# Tuning a minibinder against an Acidithiobacillus carrier domain

The target is a carrier domain-containing protein from Acidithiobacillus ferrivorans, and the binder is an 84-residue miniprotein.

Target sequence: MSIPEDLRTTVLTSVANFLGGNPAAIKPESNLEEDLQLDSTDIVDIFVDLEKKLKISLTGVKFADLKTVNGLIEAVAARMPELLA

Starting binder: SPPPLTPQEQAILRKIAAFVEANGPENAVIPIDDWIVLEFLPDGRVRLRRGDEVVEVTQHELMRMYKAHKARRRASRHHRERRQ

A model of the two together, with the target as the first chain:
């Protein structure tokens, strides 16, 4: 099952807005901490934004699963009810 | 007394609590400066640890610390990105 492009765009935009940059410049393989300098407090902020925009709950996501931008996208996708049907 | 927490601030606090619960206090690494968030107490206070030191703060105090931490991190990113 592939992840919808609009979902990927939403996640990338949230990360880019937090960084003050362009979503198109963020690579899916970018390491959240090492490449983008995001710590867990930054991830909390991004999660609050995404929960609001997507009307989902990200409760239970583990930080160990969130090494890269792709990891973040997959964690969000796993919580989208229509993708998991 | 401090002003009430905004809906956004409440959402941040709920998310921090959820991350700590999901990962356990030993594995939940939500560092706010040198402090690690251990748990939210039933009376609304928050337990923090730094090495062997454990303190309990109000949610207003935690949010102030959180915002200060984020402001310092933002300034540090700005200095590094300024140019190479």

The site on the target has an acidic stretch (D39, D42 and D45, around T41), a hydrophobic patch (V44, F47 and V48, edged by E51) and a loop from L58 to K62 leading into F63. The binder's first helix covers the patch and loop, while its second faces the acidic stretch.

Every structure and binding effect here is a computational prediction, not a measurement. Mutations are always in the binder, and each trial is compared with the working design, meaning the best so far.

## Trial 1: Y66I

In this model, Y66I appears to leave the binder far worse at binding. Y66, on the second helix, rests against target T41 and D45, hydrogen bonding to D45 and the T41 backbone. Isoleucine's side chain cannot hydrogen bond, a plausible cause, but the variant has no reliable pose to inspect.

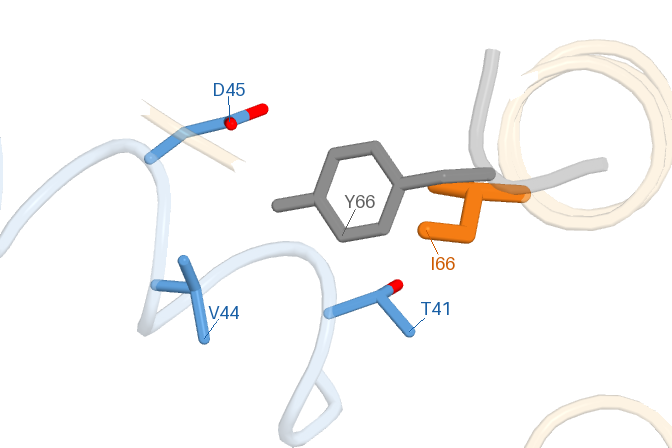
Y66I with target T41, V44 and D45; in close-ups the old side chain is gray, the new one orange and target residues blue. In every panel, a dashed line is a polar contact in that particular model; the text follows the consensus of the predictions, so the two can differ.

## Trial 2: I12L, K70R, R80Q

With I12L, K70R and R80Q, the predicted interaction is greatly weakened. K70, on the second helix, touches target F18 and T41 and forms salt bridges with D42 and D45; arginine keeps only D45. Position 12 grazes the hydrophobic patch either way, and Q80 gives up a faint contact with target Q37. K70R is the likeliest culprit, though it is not isolated.

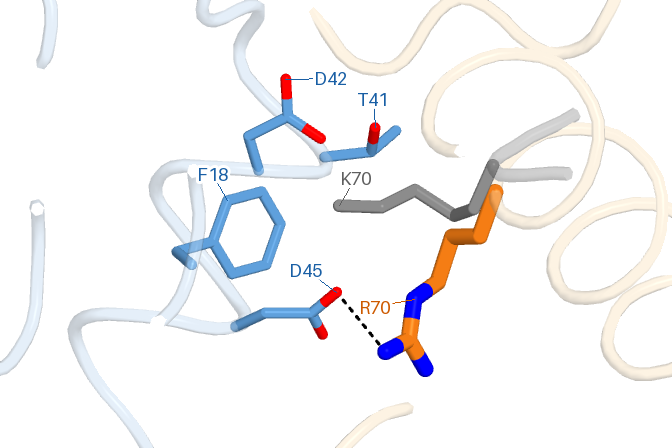
K70R with target F18, T41, D42 and D45.

## Trial 3: K15I

Once K15I is introduced, the design is predicted to bind more tightly. K15, on the first helix, lies across target V44, F47 and V48 to reach E51. Isoleucine stays on V44 and F47, while binder R14 takes over the E51 salt bridge. A nonpolar side chain probably suits this greasy surface better. K15I joins the working design.

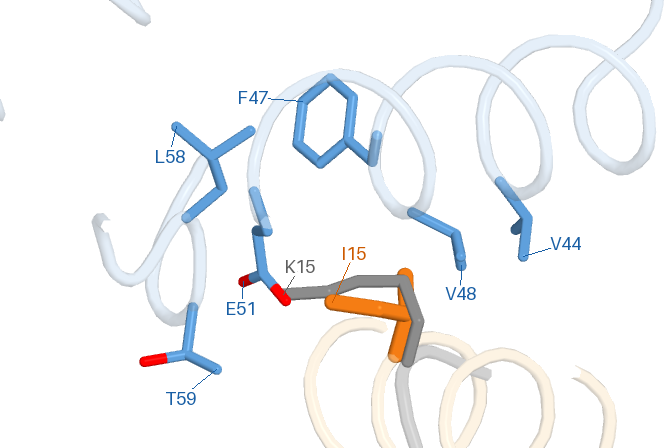
K15I with target V44, F47, V48 and E51.

## Trial 4: R14Q, R73K, R77N

The variant carrying R14Q, R73K and R77N is the weaker binder in the model. Q14 drops the salt bridge to target E51, and N77 lets go of target Q37 and D42. K73 retains its salt bridges to D39 and D42. Removing positive charge opposite acidic residues may explain the decline.

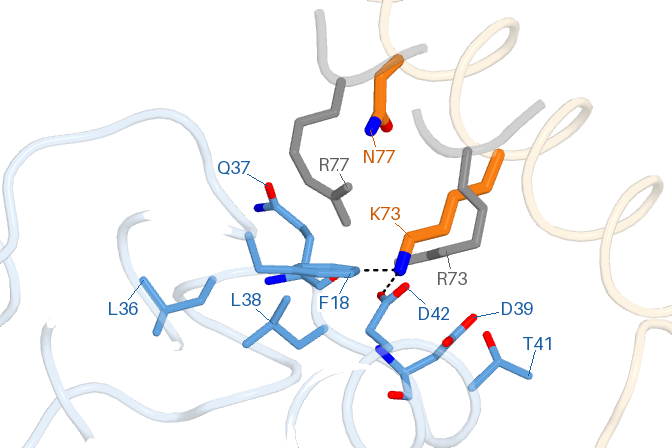
R73K and R77N with target Q37, D39 and D42.

## Trial 5: I16P, A22N, R73K

The I16P, A22N and R73K variant is expected to lose much of its affinity. No trustworthy pose emerges. Beforehand, I16 sits on target V44 and A22 against G60. Proline may disrupt the first helix, and asparagine may crowd the target loop, but their effects cannot be separated from each other or from R73K.

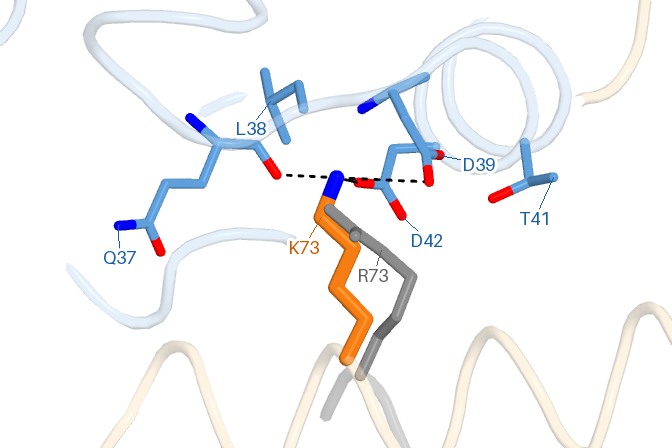
R73K with target Q37, D39 and D42.

## Trial 6: Y66E

Y66E appears to make the modelled binder worse at binding. It replaces tyrosine's hydrogen bonds with a negative charge beside target D45, and binder K70 loses its salt bridge to target D42. Repulsion is a reasonable explanation, although the contacts do not say why isoleucine fares even worse here.

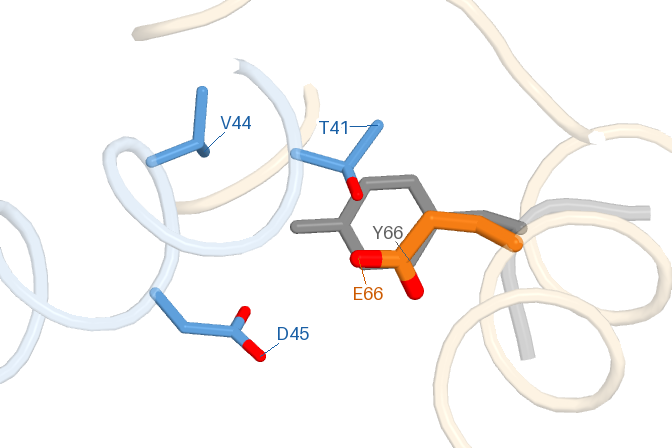
Y66E with target T41, V44 and D45.

## Trial 7: I12L, I15V, Y66K

With I12L, I15V and Y66K, the computed interaction is roughly preserved. L12 settles against target V44, D45 and V48, and V15 covers the hydrophobic patch. K66 forms a salt bridge with D45, though binder K70 loses hold of target T41 and D42. Position 66 may need a hydrogen bond donor for D45, but the other mutations could be compensating. None is kept.

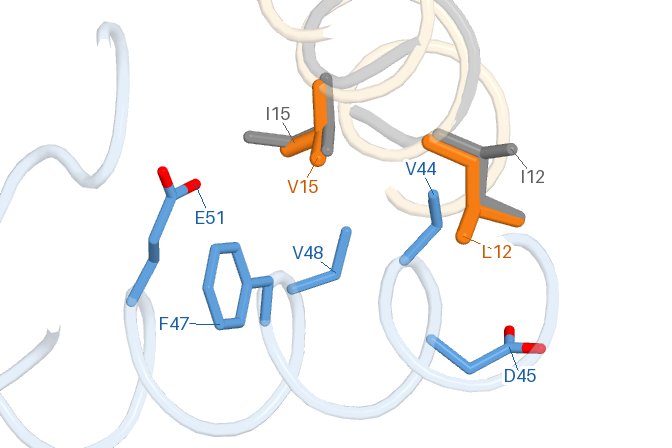
I15V and I12L with target V44, D45, F47 and V48.

## Trial 8: F19Y

Once F19Y is introduced, the design becomes a weaker binder in the prediction. F19, on the first helix, nestles among target V44, F47, F63 and L66. Tyrosine shifts toward K62 and hydrogen bonds to the A64 backbone, while binder A22 loses its grip on the loop. The hydroxyl seems poorly suited to this nonpolar pocket.

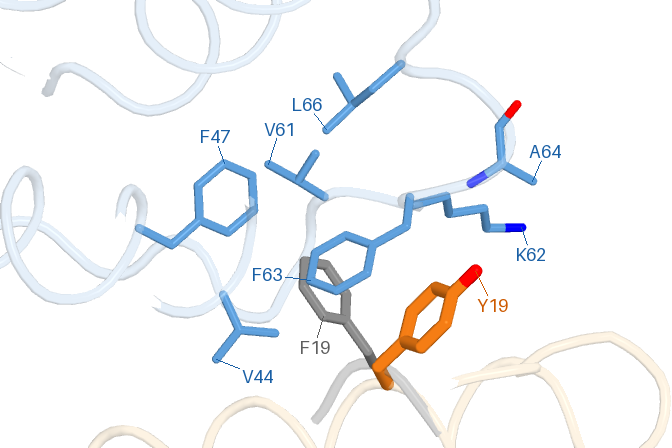
F19Y with target V44, F47, K62, F63, A64 and L66.

## Trial 9: R73H

The R73H variant is predicted to be neither stronger nor weaker. Histidine keeps the contacts with target D39 and the Q37 backbone, and a hydrogen bond to D42 replaces the salt bridges. Polar contact may be enough at this second-helix position. The working design keeps R73.

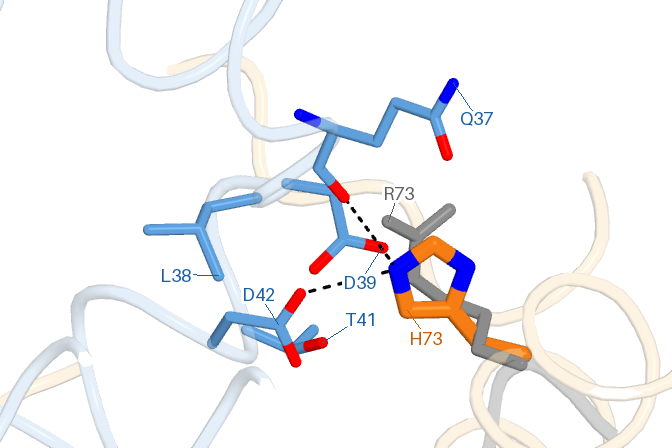
R73H with target Q37, D39 and D42.

## Trial 10: A18T, A22L, H69N

Together, A18T, A22L and H69N are expected to cost a great deal of affinity. T18 still touches target T59. L22 stays against G60 but loses the backbone hydrogen bond to K62, and N69 loses histidine's hydrogen bond to target D39. Both sides of the interface loosen, so the blame is hard to assign.

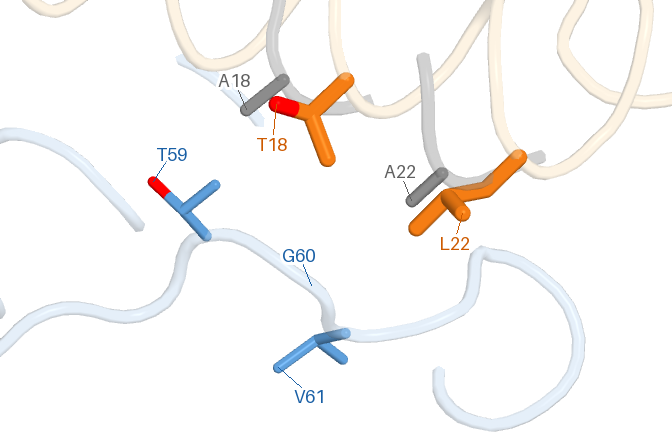
A22L and A18T with target T59, G60 and V61.

## Trial 11: I15W, N27I, K70H

In this model, I15W, N27I and K70H leave the binder worse at binding. Tryptophan spreads as far as target L58 and T59, but binder I16 and F19 come off V44, suggesting that its bulk displaces them. H70 retains polar contacts without lysine's salt bridges, and I27 loses a glancing contact with target F63. A wider footprint at one position does not guarantee a better design.

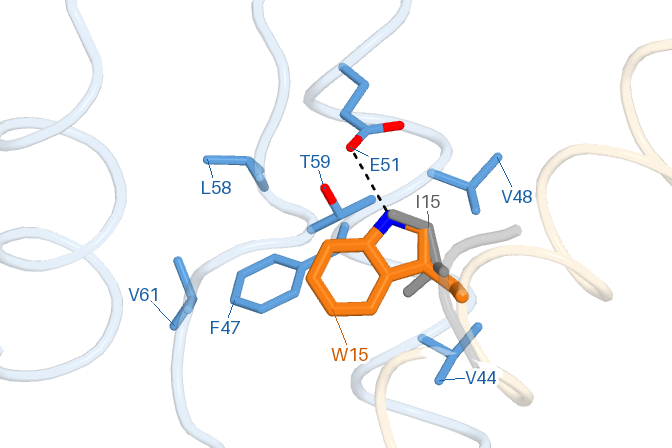
I15W with target V44, F47, V48, E51, L58 and T59.

## Trial 12: I15R, A28G, H79R

In the variant with I15R, A28G and H79R, the predicted interaction is weakened. R15 crosses the hydrophobic patch to pair with target E51, and binder R14 loses that salt bridge. G28 leaves target F63, and position 79 stays clear of the target. Returning a charge to position 15 may be the problem, consistent with trial 3.

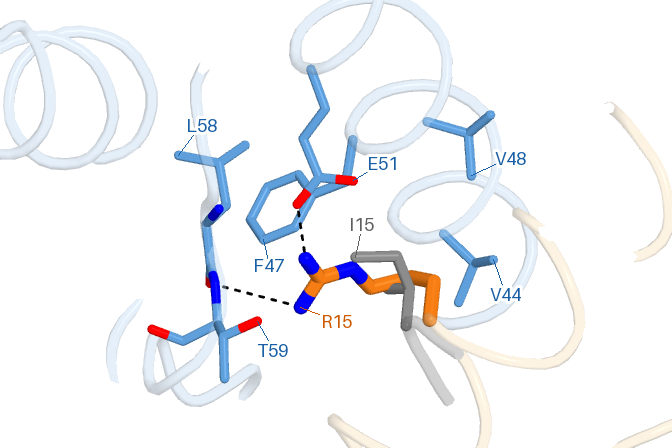
I15R with target V44, F47, V48, E51 and L58.

## Trial 13: Q8G

With Q8G, the modelled binder becomes neither tighter nor weaker. Glycine removes a hydrogen bond from the start of the first helix to target K52. That peripheral bond apparently adds little, and the mutation is not kept.

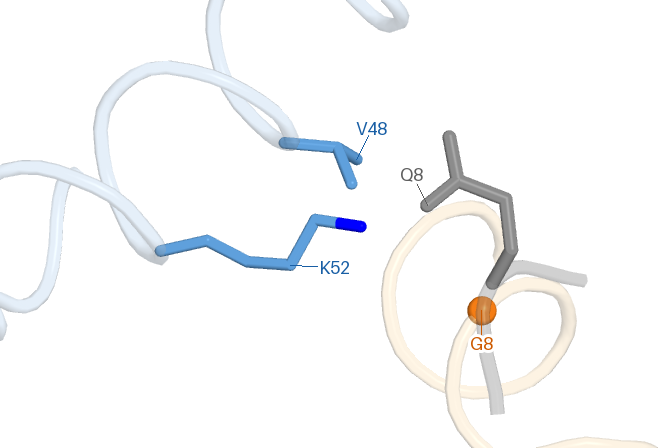
Q8G with target V48 and K52.

## Trial 14: F19I, N23R, R77P

The F19I, N23R and R77P variant is computed to be the weaker binder. Of the pocket that phenylalanine fills, I19 reaches only target F63. R23 loses asparagine's hydrogen bonds to the target V61 and F63 backbone, and P77 abandons target Q37 and D42. Any of these could contribute.

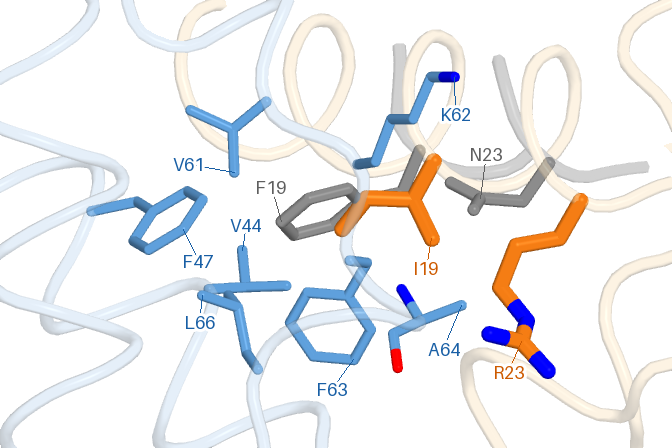
F19I and N23R with target V44, F47, V61, F63 and A64.

## Trial 15: P31Q

The P31Q variant is expected to gain affinity. Proline, in the binder's first strand, only brushes target S40 and T41. Q31 makes a backbone hydrogen bond to S40, taking over from binder V29, which now lies against target F63. Restoring the backbone NH that proline lacks may allow this better fit. P31Q joins the working design.

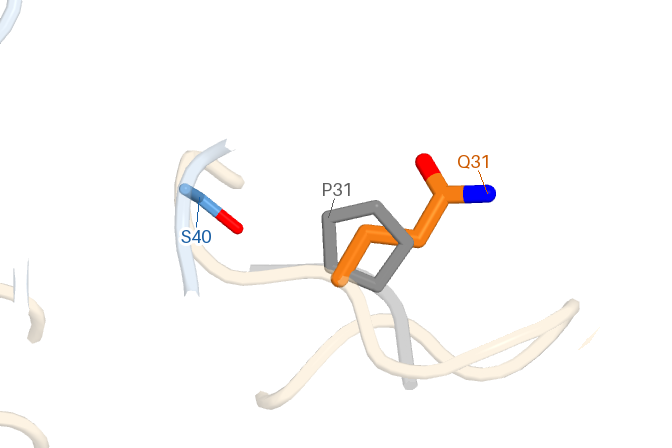
P31Q with target S40.

## Trial 16: S76A

In this model, S76A leaves the binder no better or worse at binding. Neither side chain at this second-helix position steadily touches the target, and S76 stays.

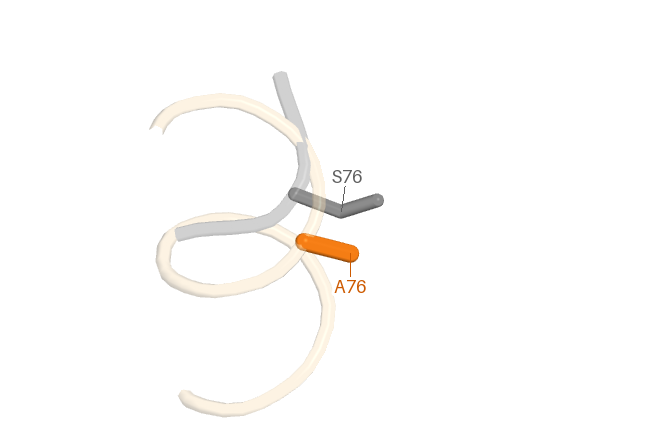
S76A, with no target residue near enough to draw.

## Trial 17: H78F

In the H78F variant, the predicted interaction is preserved. Position 78 is also off the interface, so the hydrophobic ring finds no partner. H78 stays.

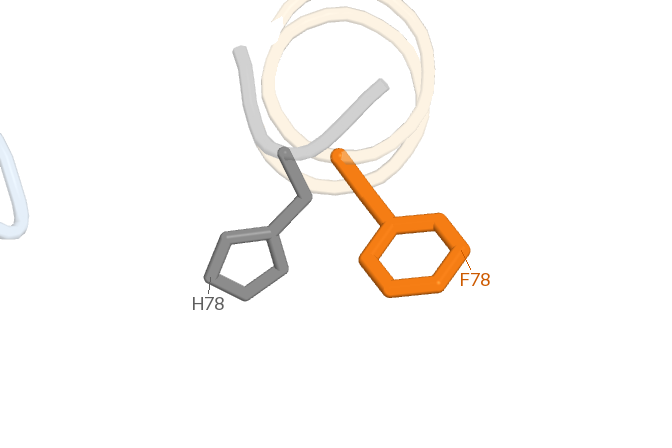
H78F, with no target residue within drawing range.

## Trial 18: E81D

Once E81D is introduced, predicted affinity is about the same. It shortens an acidic side chain near the binder's C-terminus that has no stable target contact, and the working design is unchanged.

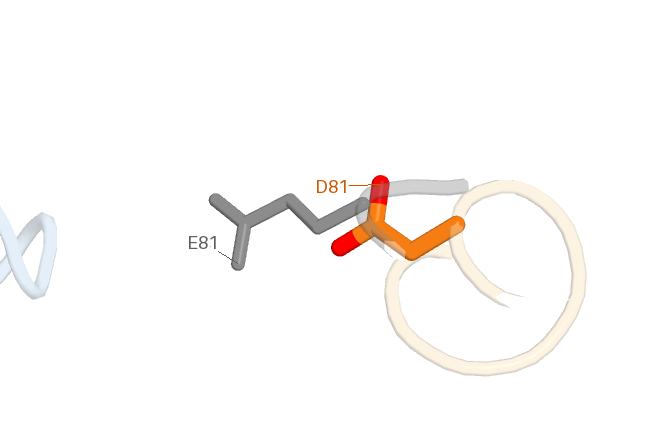
E81D, with the old binder overlaid on the new pose and no target residue close enough to show.

## Trial 19: I15M, A28G, E81D

The variant combining I15M, A28G and E81D is the stronger binder in the model. Methionine touches target V44, F47, V48 and E51, as isoleucine does by this stage, and binder I30 gains contact with target F63. Positions 28 and 81 make no lasting contacts. E81D alone is neutral, which points to methionine's flexibility or a looser binder loop at G28, but the contacts cannot decide. All three are kept.

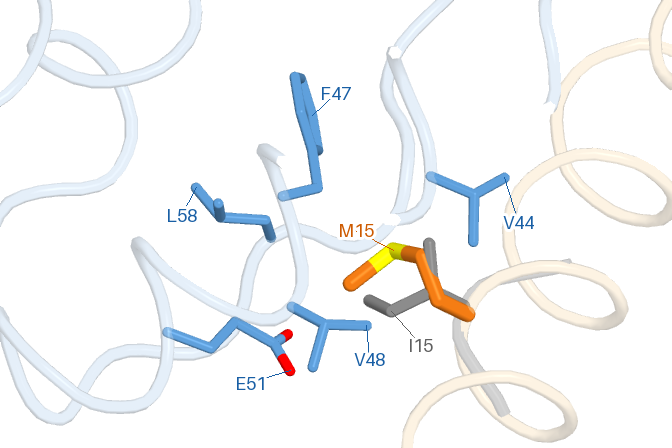
I15M with target V44, F47, V48 and E51.

## What this target wants from a binder

The best design carries K15M, A28G, P31Q and E81D. It has a confidently modelled interface and is predicted to bind far better than the starting design.

Final binder: SPPPLTPQEQAILRMIAAFVEANGPENGVIQIDDWIVLEFLPDGRVRLRRGDEVVEVTQHELMRMYKAHKARRRASRHHRDRRQ

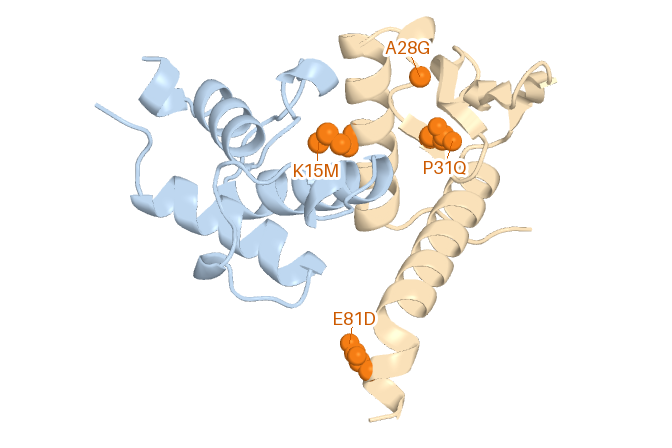
The final complex, with the target pale blue, the binder pale orange and side chains that differ from the start as orange spheres.

Over the target's hydrophobic patch, the predictions favor a medium-sized nonpolar residue at binder position 15, such as methionine or isoleucine, with R14 handling target E51. They favor phenylalanine at 19, where even an added hydroxyl hurts. Along the target's backbone, they favor glutamine over proline at 31 and, less certainly, keeping a small A22 and a hydrogen-bonding N23.

Facing the acidic stretch, the predictions favor hydrogen bond donors and positive charges: Y66, H69, K70, and arginine or histidine at 73. Avoid isoleucine or glutamate at 66. Tryptophan or arginine at 15, proline at 16 and replacements for K70 also look risky, though each appears only alongside other mutations. The single changes tried at 8, 76, 78 and 81 make little predicted difference.